# Shaping a minibinder for a VOC domain-containing protein

The target is a VOC domain-containing protein, or possibly one domain of it: MAAPFRKLEYLYVGTSDFERDLAYYRDVLKAELVWNLTGFGAHVAAFKVGLGPLLLIADHRPAPSCMPVYAVEDLDAAVRALKKRGWKPHGGRIEIPNGPCQPFEDPSGNRFAIFENVRPNVFR

The starting design is an 87-residue minibinder: MSEEEEEELKEELELYAELAKRDVGNIFGDDDEELVEDFDEMLERRVERAANGNGEDLEELLNQILLFQWGILFSDDEEEIREMVRQ

In silico complex, binder last:
Amino acid sequence: MAAPFRKLEYLYVGTSDFERDLAYYRDVLKAELVWNLTGFGAHVAAFKVGLGPLLLIADHRPAPSCMPVYAVEDLDAAVRALKKRGWKPHGGRIEIPNGPCQPFEDPSGNRFAIFENVRPNVFR
Amino acid sequence: MSEEEEEELKEELELYAELAKRDVGNIFGDDDEELVEDFDEMLERRVERAANGNGEDLEELLNQILLFQWGILFSDDEEEIREMVRQ
Repeated sequence: MAAPFRKLEYLYVGTSDFERDLAYYRDVLKAELVWNLTGFGAHVAAFKVGLGPLLLIADHRPAPSCMPVYAVEDLDAAVRALKKRGWKPHGGRIEIPNGPCQPFEDPSGNRFAIFENVRPNVFR
Repeated sequence: MSEEEEEELKEELELYAELAKRDVGNIFGDDDEELVEDFDEMLERRVERAANGNGEDLEELLNQILLFQWGILFSDDEEEIREMVRQ
């Protein structure tokens, strides 16, 4: 049975200086700024850097860090199938704007998340 | 913006505001009831103002609530989450 991961939707990257890094992605990398939001003490900007996932820079994540976020077709089914293979979640299920989401870590401690995209037009 | 689009944003705002309150209650409800109550009251007040066009922008508040939910996902630090709740 193939892995349940359908699409890498987001890369969530920490920044130690939001304005400096915003300018870097915009001016040096020539990435397309999709949105730039401030709220609840955090700054996050989303960029299209190529044809892949949306890249988010955020000042409420450790820097450096990068968290891949994958869409799955059915989160409950994906979690059940993965648990049969020795996979373990990291912490509880949470709600992100697109839908329910389950963080996990690989054996080396790299953070990931999977989510079910029940609200596909958020921020798009 | 059409009336239909505005009504959809109000529905989304109500949904995401309830989800945010639920998350805060789940994280802090046993340990800091005052923080939960203050957040709920603040968010309900802002949602009401946005829905009535009274000093709060509907789309901006919705985007801030969505950002808050992503912040919970990506923070490993309860104190950082607590500071977000207080904003």

The site on the target combines strands and loops. The strands supply nonpolar side chains such as Y12, W35, L37, M67, I94 and I96, along with the charged E95 and R111. The loops add F40, H60, R61, P97, R119, V122 and F123, among others.

All structures and effects on binding described here come from computation, and only experiments could confirm them. Each trial changes the binder and is compared with the working design, the best one so far. At first this is the starting design, which has no reliably modelled position on the target.

## 1. What does F74I do?

F74I, in the binder's third helix, is predicted to stabilize the complex. With phenylalanine there is no dependable placement, so there are no old contacts to compare. I74 rests against the target's Y12, H60 and R61, and its backbone forms a hydrogen bond with R61. A compact aliphatic side chain probably fits among these residues more easily than a rigid ring. The swap enters the working design.

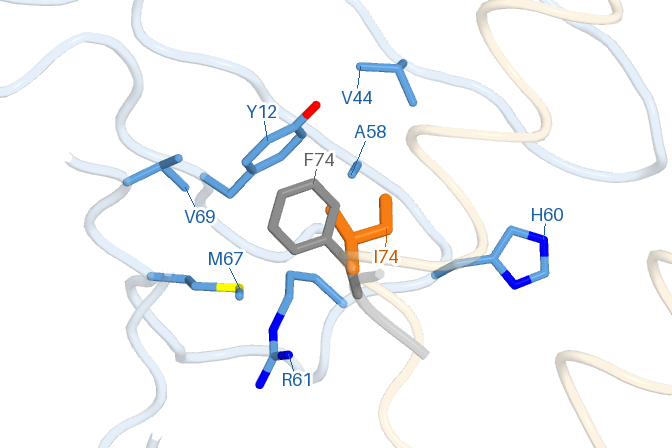
F74I beside the target's Y12, H60 and R61, with the old side chain in gray, the new one in orange and target residues in blue. Here and below, any dashes link polar atoms that lie close in one sampled model; the text counts only contacts that most of the models share.

## 2. How does I74N fare?

I74N is expected to hurt badly. Isoleucine lies against the target's Y12, H60 and R61, whereas the asparagine variant cannot be placed with confidence. The two side chains are similar in size, which points to polarity as the likely problem: an amide gives up hydrogen bonds to water when it is buried, and may find no adequate replacements here. The working design keeps I74.

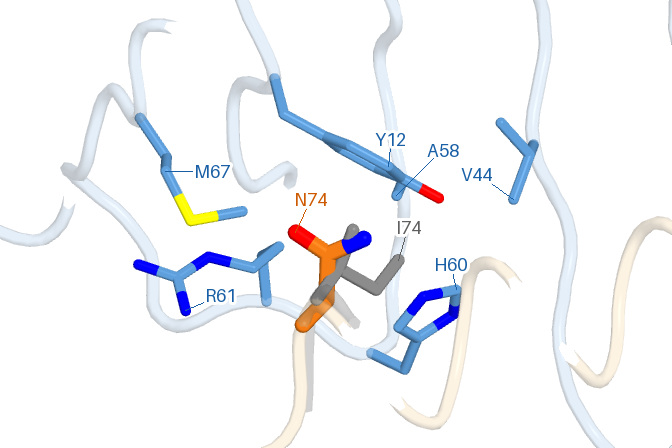
I74N with the target's Y12, H60, R61 and M67.

## 3. What follows from Q87E?

Q87E, at the binder's last residue, is predicted to diminish binding. Glutamine leans on the target's F40, and with glutamate the binder's position becomes uncertain. A second negative charge beside the terminal carboxylate may be unwelcome against an aromatic ring, although one contact hardly explains the loss of the whole arrangement. Q87 stays.

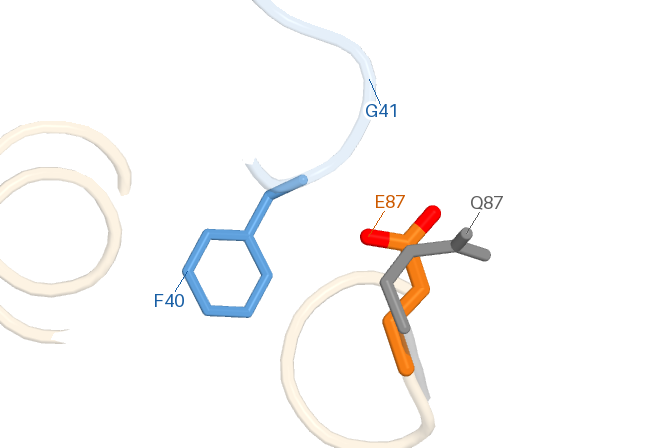
Q87E next to the target's F40 and G41.

## 4. How does I74T compare?

The prediction for I74T is a destabilized complex. Isoleucine's contacts with the target's Y12, H60 and R61 give way to a model with no trustworthy placement. Threonine shares isoleucine's branching near the backbone but carries a hydroxyl group. Taken with asparagine, this suggests that the spot disfavors polar side chains. The swap is dropped.

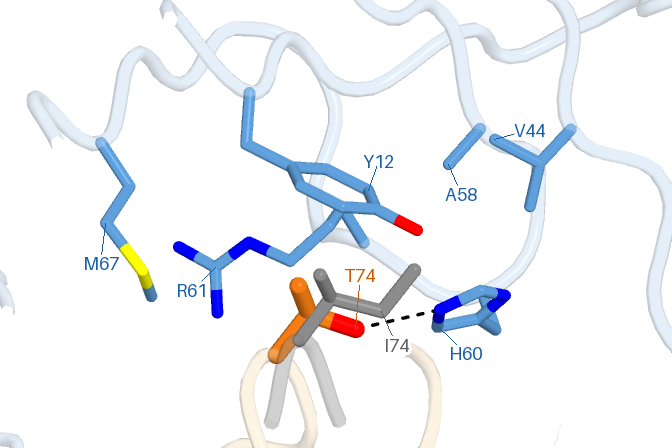
I74T among the target's Y12, H60, R61 and M67.

## 5. What is the effect of Y16H?

Y16H, in the binder's first helix, is expected to help. Tyrosine touches the target's P97, R119 and V122 and forms a hydrogen bond to the P97 backbone. Histidine keeps only the packing against P97 and R119. Elsewhere, the binder's I74 gains the target's M67, while the binder's D23 loses contact with target E95 and its Q69 loses a hydrogen bond to that residue's backbone.

These mostly lost contacts do not explain the gain, though a smaller ring may let the binder settle differently. H16 is carried forward.

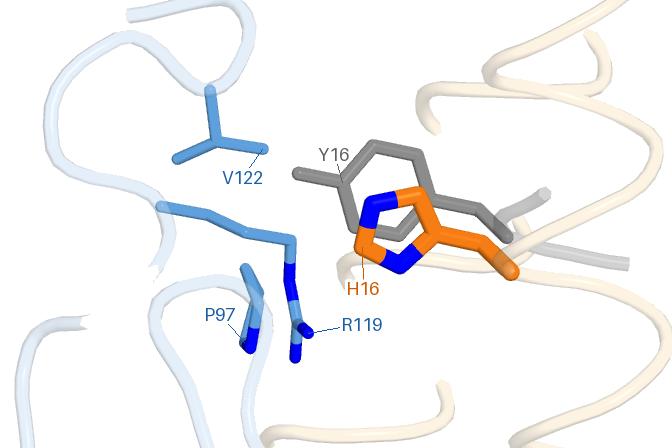
Y16H near the target's P97, R119 and V122.

## 6. What happens with L67V?

A boost in binding is predicted for L67V, in the third helix. Leucine lies along the target's L37, T38 and G39 and reaches V44. Valine keeps the first three and meets A42 in place of V44. The binder's Q64 also gains the target's G39, and its Q87 gains G41.

Glycines leave a target's backbone exposed, and a shorter nonpolar side chain plausibly lets the helix nestle against this stretch. V67 joins the working design.

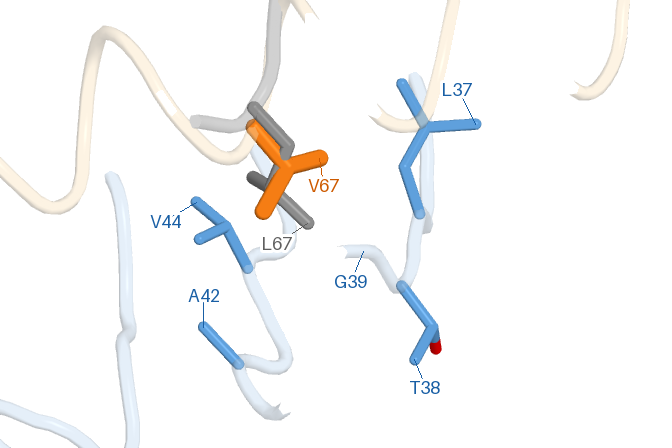
L67V against the target's L37, T38, G39, A42 and V44.

## 7. What do V67F and S75T do together?

Together, V67F and S75T are predicted to destabilize the complex severely. F67 retains valine's partners and adds the target's H43, V44 and H60. In the loop after the third helix, S75 only grazes the target's H60 and R111, and T75 grazes H60 alone. The binder's D23 regains target E95, but its Q64, W70 and Q87 lose the target's G39, L56 and G41, respectively.

The large ring may wedge the helix away, undoing contacts that came with valine. Neither swap is tested alone, however, so the blame cannot be assigned. Both are discarded.

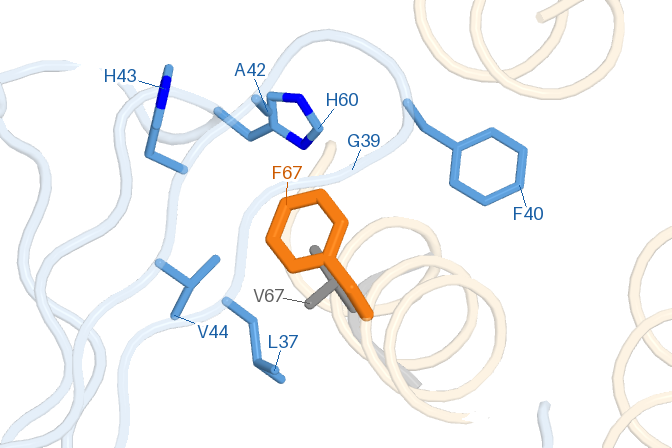
V67F with the target's L37, G39, A42, H43, V44 and H60.

## 8. Where does I74W lead?

I74W is expected to hurt. Both side chains touch the target's Y12, A58, H60 and R61. Tryptophan adds G14, but loses M67 and the backbone hydrogen bond to R61. As with the original phenylalanine, a bulky aromatic ring seems a poor fit, perhaps because it shifts the binder's backbone away from its partner. I74 remains.

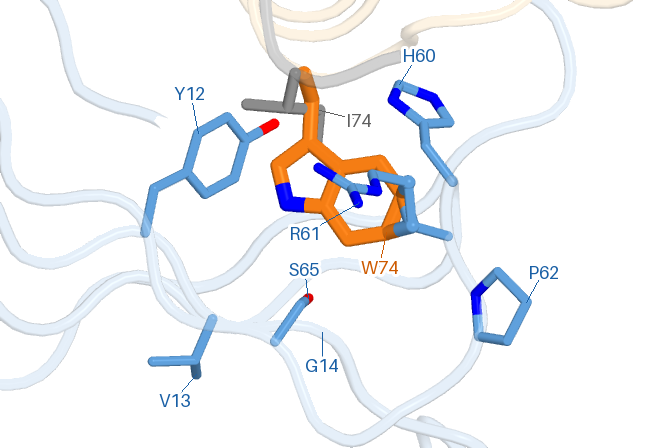
I74W beside the target's Y12, G14, H60 and R61.

## 9. What comes of W70L?

W70L, in the third helix, is predicted to boost binding. Tryptophan spreads across the target's Y10, Y12, L56, I96 and P97, while leucine touches just P97 and F123. The contacts alone do not account for the improvement. One possibility is that tryptophan crowds the site, and leucine offers a nonpolar surface that is easier to accommodate. The working design takes L70.

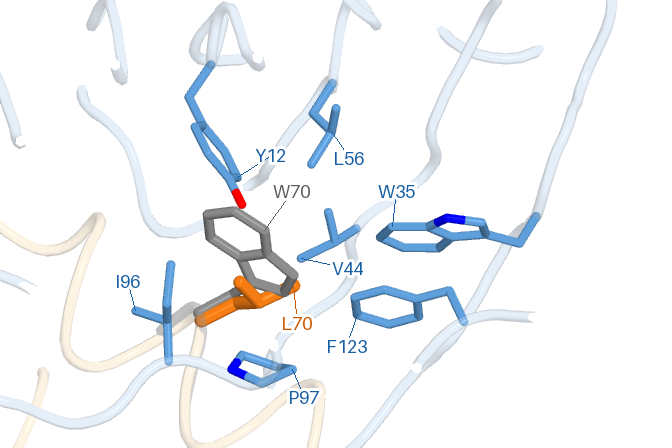
W70L amid the target's Y12, L56, I96, P97 and F123.

## 10. How does I74A turn out?

I74A is predicted to leave binding about the same. In the current working design, isoleucine touches the target's Y12 and H60. Alanine touches both, plus R61, and the backbone hydrogen bond to R61 survives. The binder's L70 gains a backbone hydrogen bond to target Y12, and its L73 now rests on that tyrosine too.

Neighbors may thus make up for the missing bulk. It seems to matter more that position 74 is nonpolar and compact than that it fills the space. With no clear gain, I74 stays.

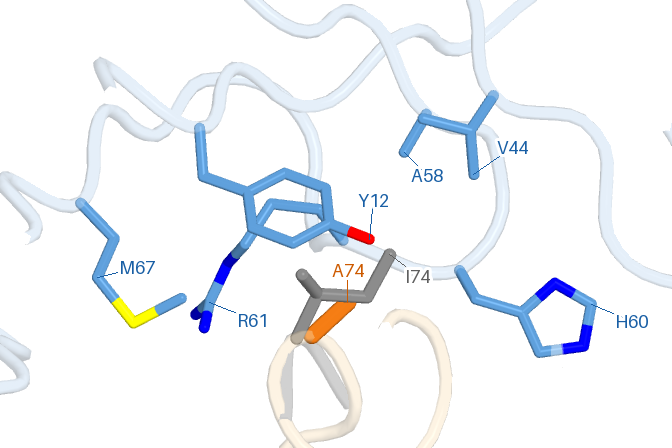
I74A with the target's Y12, H60 and R61.

## 11. What does L66T change?

Little change in stability is expected from L66T, in the third helix. Leucine contacts the target's P97, V122 and F123, and threonine keeps P97 and F123. The V122 contact therefore appears dispensable, and this position tolerates a small polar residue better than position 74 does. L66 is retained.

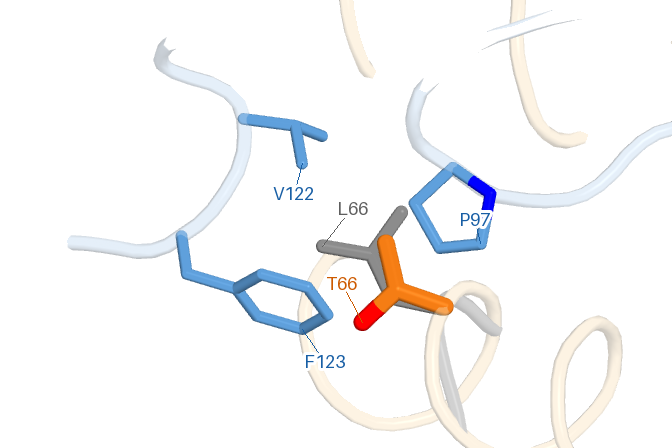
L66T near the target's P97, V122 and F123.

## 12. How does R22Y play out?

R22Y, in the first helix, is expected neither to help nor to hurt. Arginine forms a salt bridge with the target's E95, whereas tyrosine simply lies against it. Salt bridges open to water often contribute little, since both charges are well solvated when apart, and that may be the case here. The working design keeps R22.

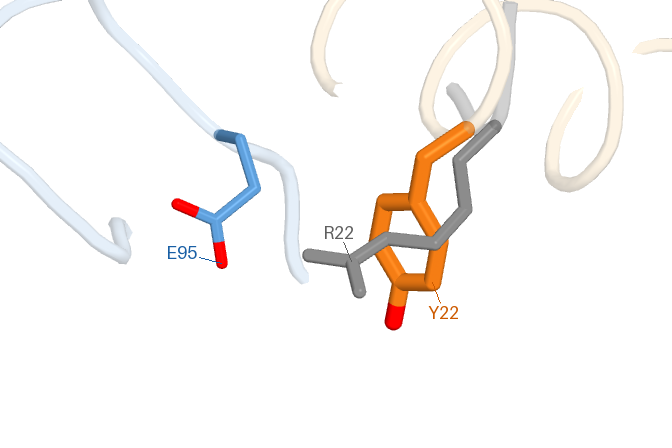
R22Y next to the target's E95.

## 13. What do L70I and L73M do as a pair?

The pair L70I and L73M, both in the third helix, is predicted to stabilize the complex. At position 70, isoleucine keeps the target's P97 and trades F123 for Y12 and W35. At position 73, methionine keeps the target's I94, I96 and C101, as well as the backbone hydrogen bond to R111. It gives up M67 and gains Y12, V69 and A113.

Methionine's long, flexible chain may follow this nonpolar surface well, while isoleucine meets the aromatic rings without tryptophan's bulk. Their separate contributions are unknown, and both are carried forward.

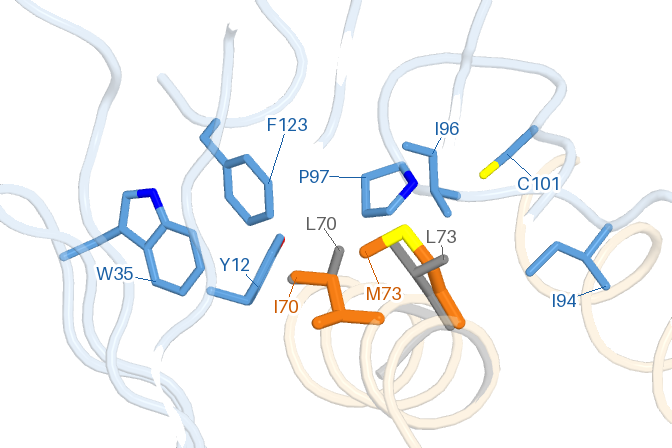
L70I and L73M among the target's Y12, W35, I94, I96, P97 and C101.

## 14. What results from L19R?

Predicted binding is essentially unchanged by L19R, in the first helix. Leucine rests on the target's E95. Arginine keeps that contact and adds a salt bridge, but it also brings its positive charge up against the target's R119. Attraction and repulsion may roughly cancel. L19 stays in place.

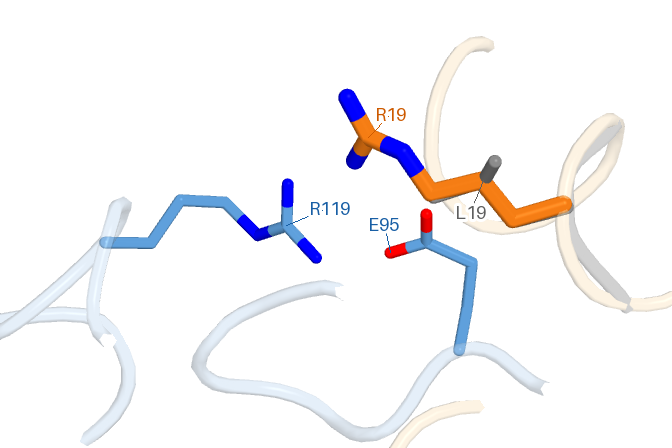
L19R with the target's E95 and R119.

## 15. How does L19V measure up?

With L19V, the complex is predicted to be about as stable as before. Valine touches the target's E95 just as leucine does. Since a shorter side chain and a charged one both perform like the original, position 19 appears undemanding. The swap is not adopted.

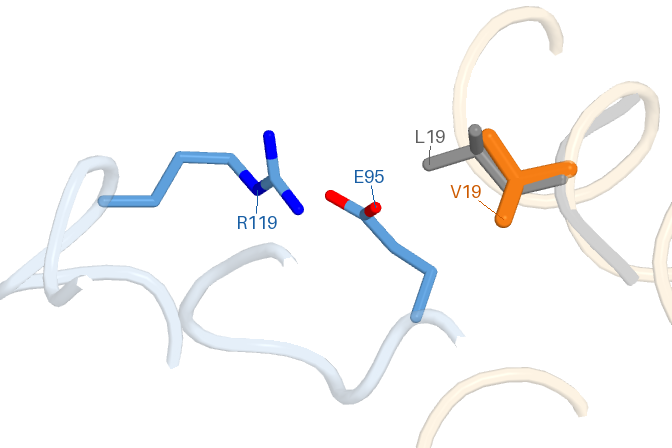
L19V near the target's E95 and R119.

## 16. What happens with I74Q?

I74Q is predicted to diminish binding. Glutamine preserves isoleucine's contacts with the target's Y12, H60 and R61, including the backbone hydrogen bond. It exchanges M67 for A58 and adds hydrogen bonds to the backbone of H60 and R61. The binder's I70 also gains target V44, and its M73 gains target M67.

The new hydrogen bonds may not repay the cost of taking an amide out of water, a reading consistent with asparagine and threonine. The working design keeps I74.

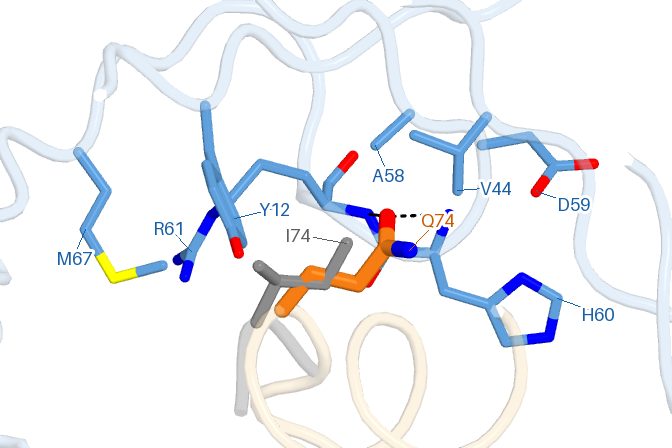
I74Q beside the target's Y12, A58, H60, R61 and M67.

## Which design comes out best?

The best design emerges from trial 13 and differs from the start by Y16H, L67V, W70I, L73M and F74I. It has a confidently modelled interface and is predicted to bind far better than the starting design.

Its sequence is: MSEEEEEELKEELELHAELAKRDVGNIFGDDDEELVEDFDEMLERRVERAANGNGEDLEELLNQILVFQIGIMISDDEEEIREMVRQ

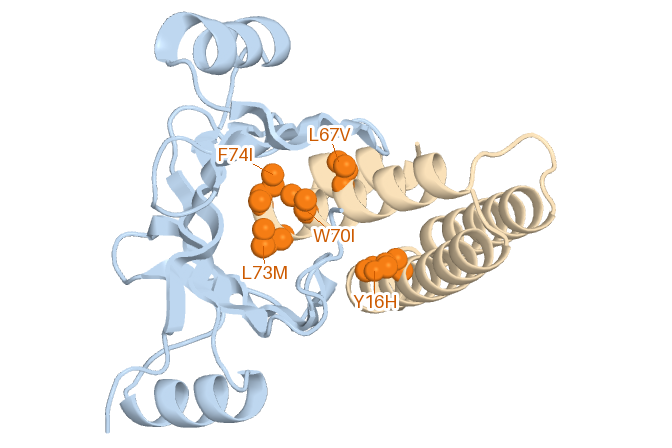
The final complex, with the target in pale blue, the binder in pale orange and the side chains that differ from the start as orange spheres.

## What does this target want from a binder?

The predictions favor an interface carried by the binder's third helix, with aliphatic side chains of modest size. Position 67 prefers valine to leucine against the target's L37 to A42. Position 70 prefers leucine to tryptophan, and does better again as isoleucine paired with M73, which reaches the target's I94, I96 and C101. Position 74 takes isoleucine or alanine beside the target's Y12, H60 and R61. The backbone at binder positions 73 and 74 forms hydrogen bonds with the target's R111 and R61, and the binder's D76, never varied here, makes salt bridges with both.

Around this core, the predictions favor histidine over tyrosine at binder position 16 and glutamine over glutamate at 87. Positions 19, 22 and 66 tolerate the alternatives tried.

The choices to avoid are polar or aromatic side chains at 74, tryptophan at 70, a negative side chain at 87, and the combination of F67 with T75. On this target, a larger side chain or an extra hydrogen bond does not by itself improve predicted binding.